# Side-chain recognition between a minibinder and PufQ

The target is protein PufQ from Cereibacter sphaeroides.

Target sequence: MSDHAVNTPVHAARAHGHRAPRAEFYVYFAVILLGAFPVAFVSWIVSTIRHRRLPKRGPFASAWFDAKAITPLIFRA

Starting binder sequence: SARMKKMFILIVQKLANKMDGIIAEAEDIADPNNKEAQRHLDDAKETLAEAKKDLEEAKASPDDDIEPALKVVEKLEKVPGHIFAVAVIVLHN

The two are predicted to dock like this:
Amino acid sequence: MSDHAVNTPVHAARAHGHRAPRAEFYVYFAVILLGAFPVAFVSWIVSTIRHRRLPKRGPFASAWFDAKAITPLIFRA
Amino acid sequence: SARMKKMFILIVQKLANKMDGIIAEAEDIADPNNKEAQRHLDDAKETLAEAKKDLEEAKASPDDDIEPALKVVEKLEKVPGHIFAVAVIVLHN
């Protein structure tokens, strides 16, 4: 019923259309990835030496996981 | 700028917590009699402790004031260097 009168659902997405969060999201994601990598790199080296084997995740994958986890939190109220 | 500050607080908190574990592992691999490695570990611990204290002050500052968070980042970035130095010392032994 309301769908026809409004052209688009009111569910949040349209209110932010001209501030496309996708581009801003990727900028923050990239910055976090860049910042997390040095820590992930030294963690990977130390863990490899300590356990005498390569960890399951490489340093890039670990930093990627952190960026993926943190970036959405930046946009939460 | 408030969103940028939120980014810095979140990433710094995450990385500081990770660094506790990494330093502990670095202590496990380092020779306790190697004074150079132990100096790096001590410097890493001291720098991390100072950064955590500054992080709490940064959280208390205004939401759009990014300077306290940037100071924490500048301090915290030294810790991976100390840990890397320990790893290099261990690999050369």
């Amino acid at each position: 019923m309301s769908d026809h009168a409004v052209n688009t659902p009111v569910h949040a997405a349209r209110a932010h259309g001209h501030r496309a969060p996708r581009a801003e999201f990727y900028v923050y994601f990239a910055v976090i990835l860049l910042g997390a990598f040095p820590v992930a790199f030294v963690s990977w080296i130390v863990s490899t030496i300590r356990h005498r084997r390569l960890p399951k995740r490489g340093p890039f994958a670990s930093a990627w996981f952190d960026a993926k986890a943190i970036t959405p939190l930046i946009f939460r109220a | 700028s408030a969103r940028m500050k939120k980014m810095f607080i979140l990433i710094v908190q995450k990385l500081a917590n990770k660094m506790d574990g990494i330093i502990a592992e670095a202590e496990d691999i380092a020779d306790p009699n190697n004074k150079e490695a132990q100096r790096h570990l001590d410097d890493a611990k001291e720098t991390l402790a100072e950064a955590k204290k500054d992080l709490e002050e940064a959280k208390a500052s205004p939401d759009d004031d990014i300077e306290p968070a940037l100071k924490v980042v500048e301090k915290l970035e030294k810790v991976p260097g100390h840990i890397f130095a320990v790893a290099v010392i261990v690999l050369h032994n």

Every structure and outcome here reflects a computed prediction of the interface, not a laboratory measurement.

## Helices 1 and 3 along the target

The binder carrying K14L and P80A is predicted to fall far short of the starting design, which remains the baseline. On binder helix 1, K14 forms a salt bridge with target D66 and lies against I70, whereas leucine finds no steady partner. On helix 3, A80 keeps the proline's contact with target V42 and adds P38. The pose shifts, and binder R3 loses target E24, Y28 and I74. Neither replacement can be blamed alone.

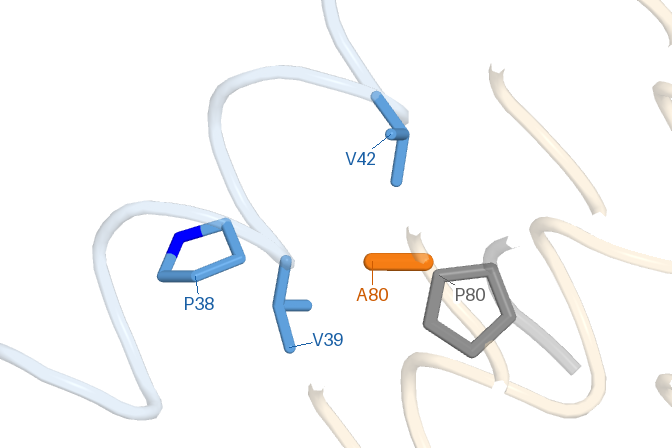
P80A beside target P38, V39 and V42, with the old side chain gray, the new one orange and target residues blue. The close-ups each come from a single predicted structure, whose polar contacts are dashed; some don't hold up in repeat predictions, and the text doesn't count them.

With E25D, predicted affinity stays about where it was. The helix 1 glutamate only grazes the target, while the shorter aspartate forms a salt bridge with target R50. Such a pair may gain little over contact with water. The baseline stands.

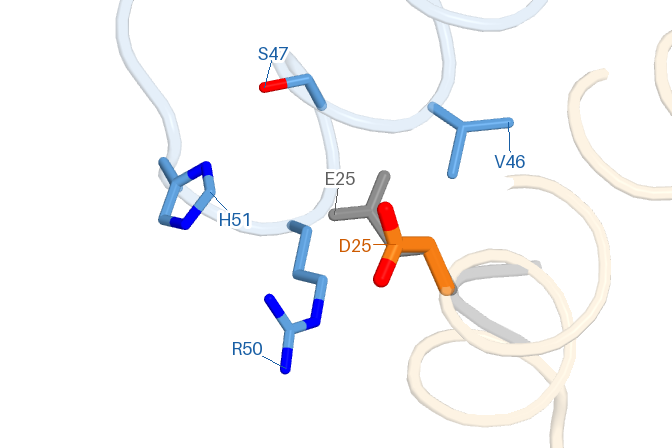
E25D near target V46, S47, R50 and H51.

Adding I11L and A26V to helix 1 should make binding tighter. Leucine keeps the isoleucine's contact with target I32, and valine rests against target V46, which alanine hardly reaches. Binder P80 also gains target P38. Fuller nonpolar packing is a plausible cause, though the two contributions cannot be separated. Both replacements enter the baseline.

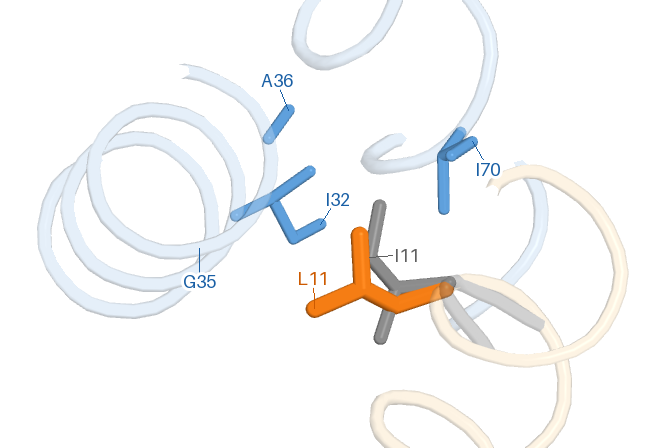
I11L among target I32, G35, A36 and I70.

Against the target, A87L makes for a worse binder in the prediction and is set aside. The helix 3 alanine skims target I45 and I49, while leucine meets V46. On helix 1, L11 moves from target I32 to G35 and A36, and binder L15 and M19 lose target A36 and V39, respectively. Bulk here may disturb how the helices settle on the target.

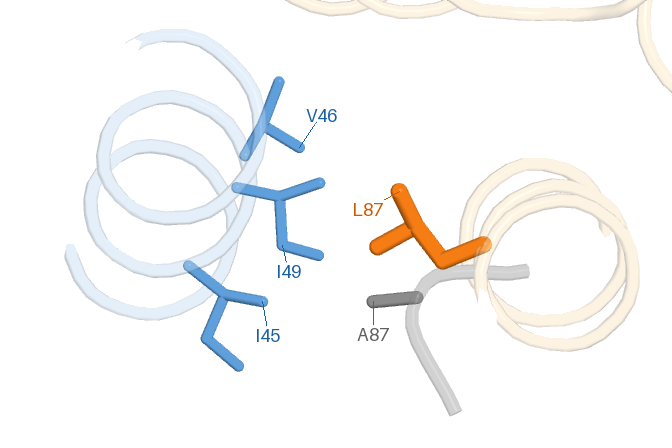
A87L facing target I45, V46 and I49.

## The ends of the interface

The variant carrying R3V, M7V, K14H and D28W is predicted to underperform the baseline by a wide margin. In the baseline, R3, K14 and D28 form salt bridges along helix 1 with target E24, D66 and R50, while binder M7 nestles among target Y28, V31, I32 and I74. The variant cannot be placed reliably, so the cost of each change is unknown. None is kept.

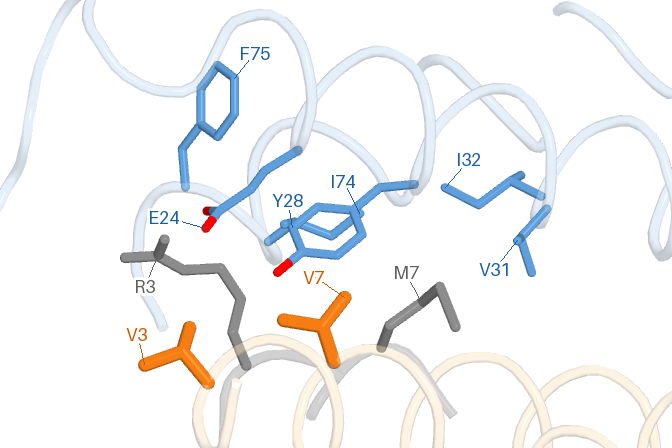
M7V and R3V with target E24, Y28, V31, I32, I74 and F75.

With F84Y and A87I on helix 3, modelled affinity falls, and the baseline holds. Binder F84 lies against target F41 and I45, but tyrosine makes no lasting contact. Binder I87 reaches target I45 and V46, while binder P80 loses target P38. The added hydroxyl may suit this nonpolar patch poorly, or bulk at 87 may again be costly.

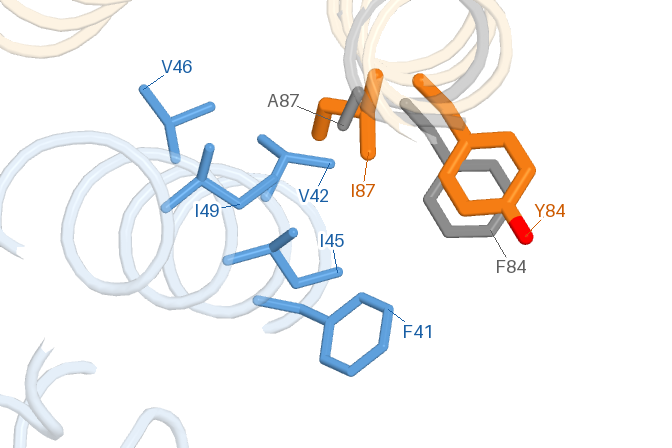
A87I and F84Y along target F41, V42, I45, V46 and I49.

Adding R3K should leave binding much the same. Lysine preserves the salt bridge to target E24 and the contacts with I74 and F75, giving up Y28. A positive charge on a long side chain appears sufficient here. The baseline retains arginine.

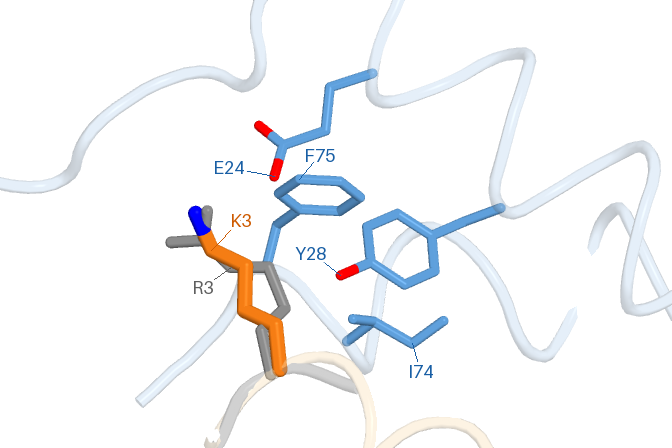
R3K beside target E24, Y28, I74 and F75.

## The face of helix 1

K6D and K18H together make for a far worse predicted binder. Binder K6 donates hydrogen bonds to the backbone of target L73 and R76 and touches I74, while binder K18 pairs with target D66 and touches V39. Aspartate cannot donate those bonds, and histidine is shorter than lysine and mostly neutral. Either loss could matter, but no dependable pose emerges to tell them apart. Both lysines stay.

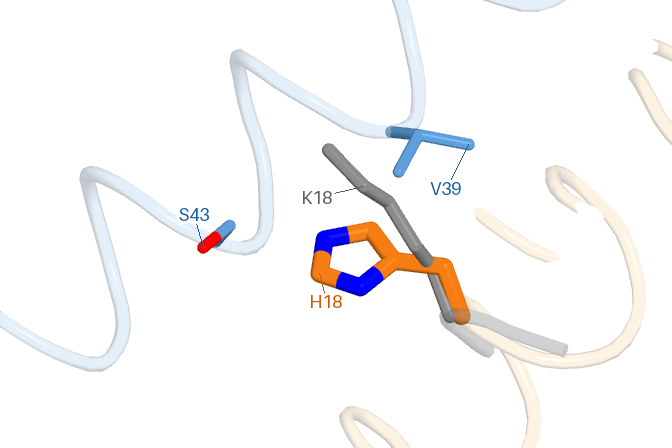
K18H near target V39 and S43, with the old binder laid onto the new pose.

The binder carrying K14L alone is predicted to outperform the baseline, and takes its place. Leucine gives up the salt bridge with target D66 but lies against both D66 and I70. Binder L11 gains target G35 and binder P80 gains target V39, although binder L15 and M19 lose some packing. Leucine may be cheaper to bury than a charged lysine. Its earlier poor showing comes with P80A and without L11 or V26, so context seems to matter.

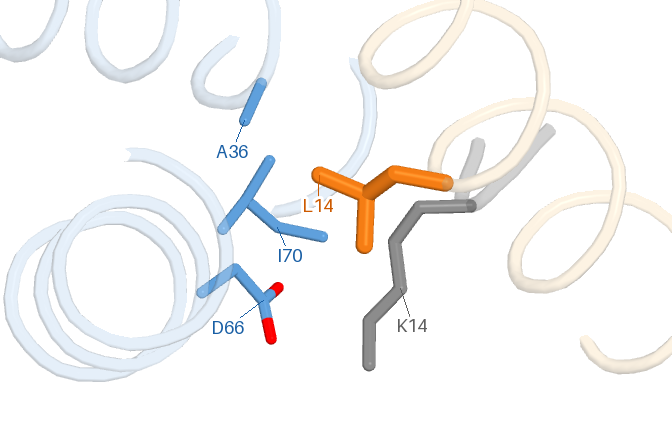
K14L among target A36, D66 and I70.

With R3E, M7R, V26A and P80L, computed affinity drops steeply, and no reliable pose is found. Judging from the baseline, E3 would face the like charge of target E24, and R7 would bring charge into the nonpolar patch around target V31 and I32. Binder A26 would retreat from target V46, while L80 alters the surface meeting target P38, V39 and V42. Any of these could contribute, and none is carried forward.

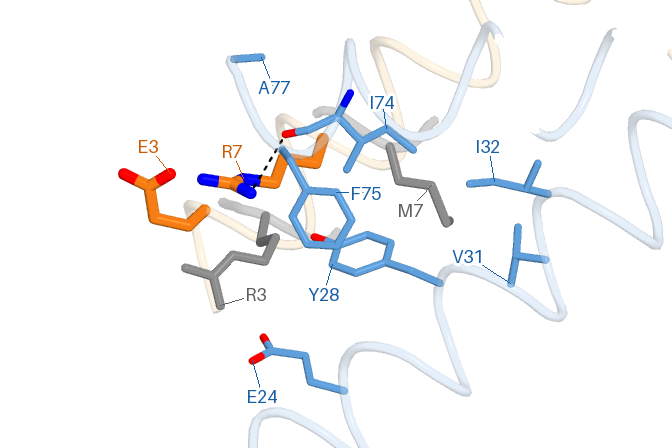
M7R and R3E with target E24, Y28, V31, I32, I74, F75 and A77.

## Helix 2

Adding E46K should make no real difference to binding. Neither side chain at this helix 2 position holds a steady contact with the target, which probably explains why the charge reversal is tolerated. The baseline is unchanged.

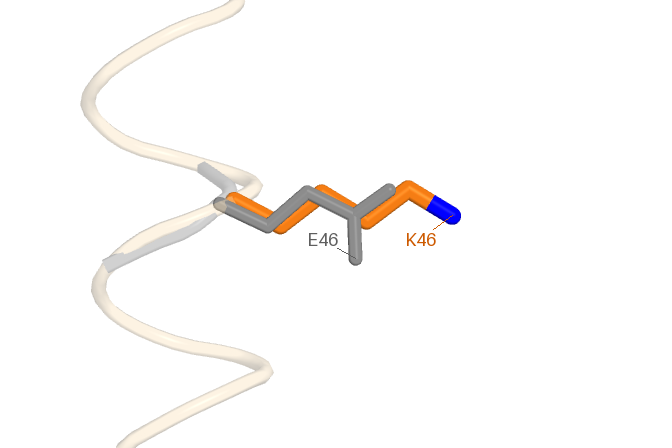
E46K, with no target residue close enough to be drawn.

## Around target P38 and R50

E25D with P80A makes for a worse binder in the model, and the pair is set aside. In this baseline E25 already forms a salt bridge with target R50, and aspartate preserves it. Binder P80 fits against target P38, V39 and V42, whereas alanine only brushes V42. Since E25D alone is neutral in the starting design, uncompensated loss of packing at 80 is the likelier cause.

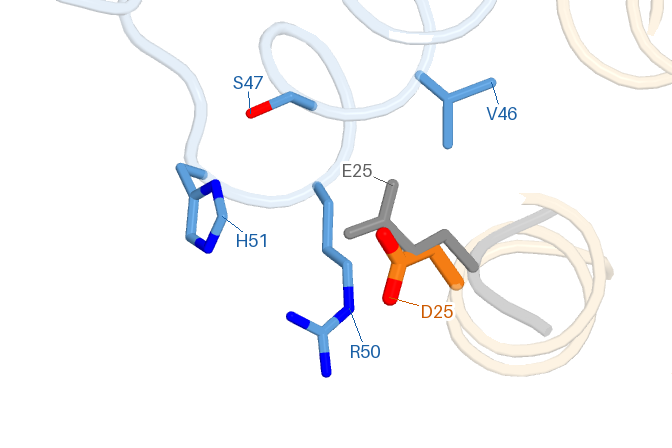
E25D beside target V46, S47, R50 and H51.

The variant carrying D28Y and P80I is predicted to roughly match the baseline, which stays in place. Tyrosine still leans on target R50, without the aspartate's salt bridge. Isoleucine holds target V39 but not P38 or V42. Elsewhere, binder L15 gains target A36 and binder I22 gains target V46, while binder L10 and L14 lose target I70. Gains and losses may cancel.

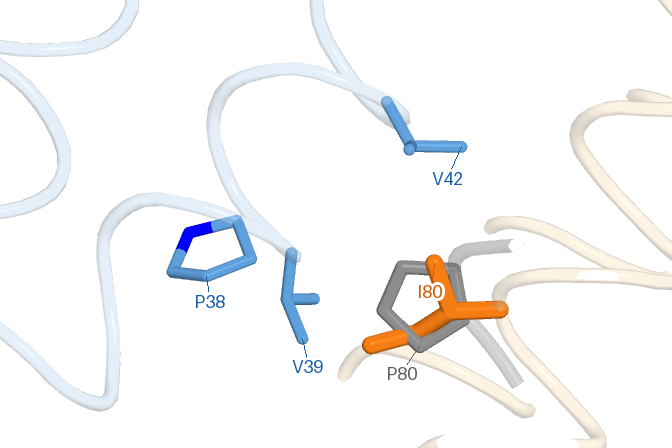
P80I facing target P38, V39 and V42.

With M19L, E25D, E77H and P80A, predicted affinity rises, and all four join the baseline. Binder L19 settles against target V39, which methionine scarcely touches. On helix 3, E77 hardly reaches the target, but histidine meets target G35 and P38 and forms a hydrogen bond to the G35 backbone. Binder D25 trades the salt bridge with target R50 for a backbone hydrogen bond, and binder A80 makes only glancing contact. Because E25D and P80A fare worse as a pair, the benefit presumably depends on L19, H77 or both.

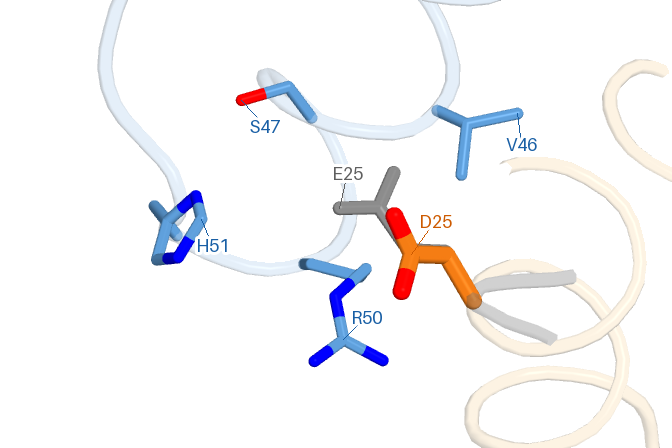
E25D with target V46, S47, R50 and H51.

## Helix 1 against target L73, S43 and V46

R3E, L10A, I22K and L70I make for a far worse predicted binder, with no trustworthy pose, and none is adopted. Position 3 again turns negative where the baseline pairs with target E24. Alanine trims the leucine that meets target L73 and I74, and lysine puts a charge where binder I22 rests on target S43. Binder L70, on helix 3, has no steady target contact to lose. The individual effects remain unresolved.

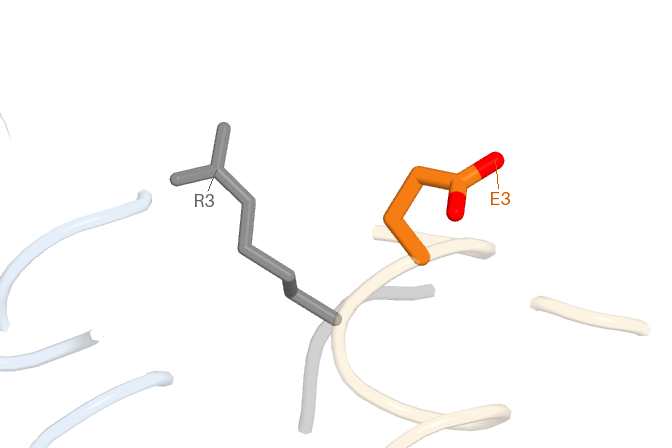
R3E, with the old binder laid onto the new pose and no target residue close enough to be drawn.

The binder carrying V26Y is expected to bind far less well than the baseline, so valine stays. Tyrosine keeps the contact with target V46 and adds hydrogen bonds to the backbone of target V42 and V46. Binder I22, D25 and F84 gain contacts too. These additions do not explain the result, though the ring may be too large to fit without strain.

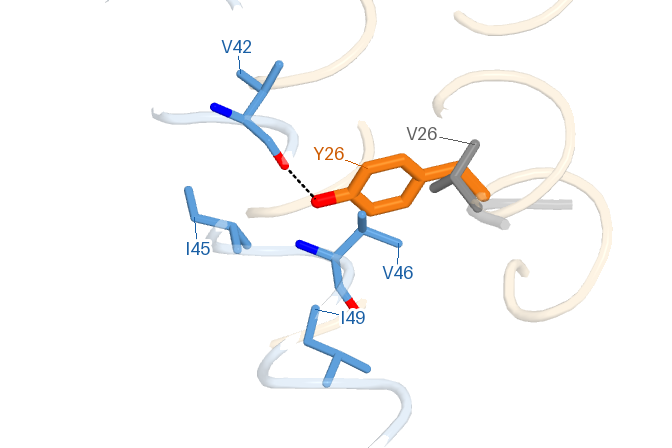
V26Y among target V42, I45, V46 and I49.

## The whole interface

The best design carries I11L, K14L, M19L, E25D, A26V, E77H and P80A. It is predicted to bind far better than the starting design, and its interface is modelled with confidence.

Final binder sequence: SARMKKMFILLVQLLANKLDGIIADVEDIADPNNKEAQRHLDDAKETLAEAKKDLEEAKASPDDDIEPALKVVEKLHKVAGHIFAVAVIVLHN

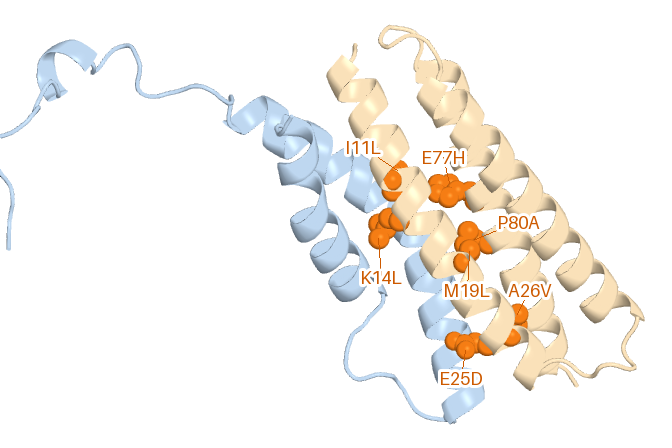
The whole final complex, with the target pale blue, the binder pale orange and side chains that differ from the start as orange spheres.

The predictions favor a long nonpolar face on binder helix 1. M7 and L10 cover the patch around target I74, while binder leucines 11, 15 and 19 follow target G35, A36 and V39. In this setting leucine is preferred to lysine at 14, and binder I22 and V26 extend the face to target S43 and V46. Helix 3 supplies H77 at target G35 and P38, and nonpolar I83, F84 and L91 along the stretch from target F41 to I49.

Polar contacts border this face. The favored designs keep arginine or lysine at 3 for target E24, lysine at 6 for the backbone of target L73 and R76, and lysine at 18 for target D66, although these charges are removed only in combined variants. Acidic residues at 25 and 28 suit target R50, but neither salt bridge appears essential.

The predictions disfavor tyrosine at binder position 26 and larger aliphatic residues at 87. Combined variants also caution against acid at 3 or 6, charge at 7 or 22, tyrosine at 84, and alanine at 80 without compensating contacts nearby. Overall, they favor side chains sized to their patch of PufQ over bulkier ones that merely reach more of it.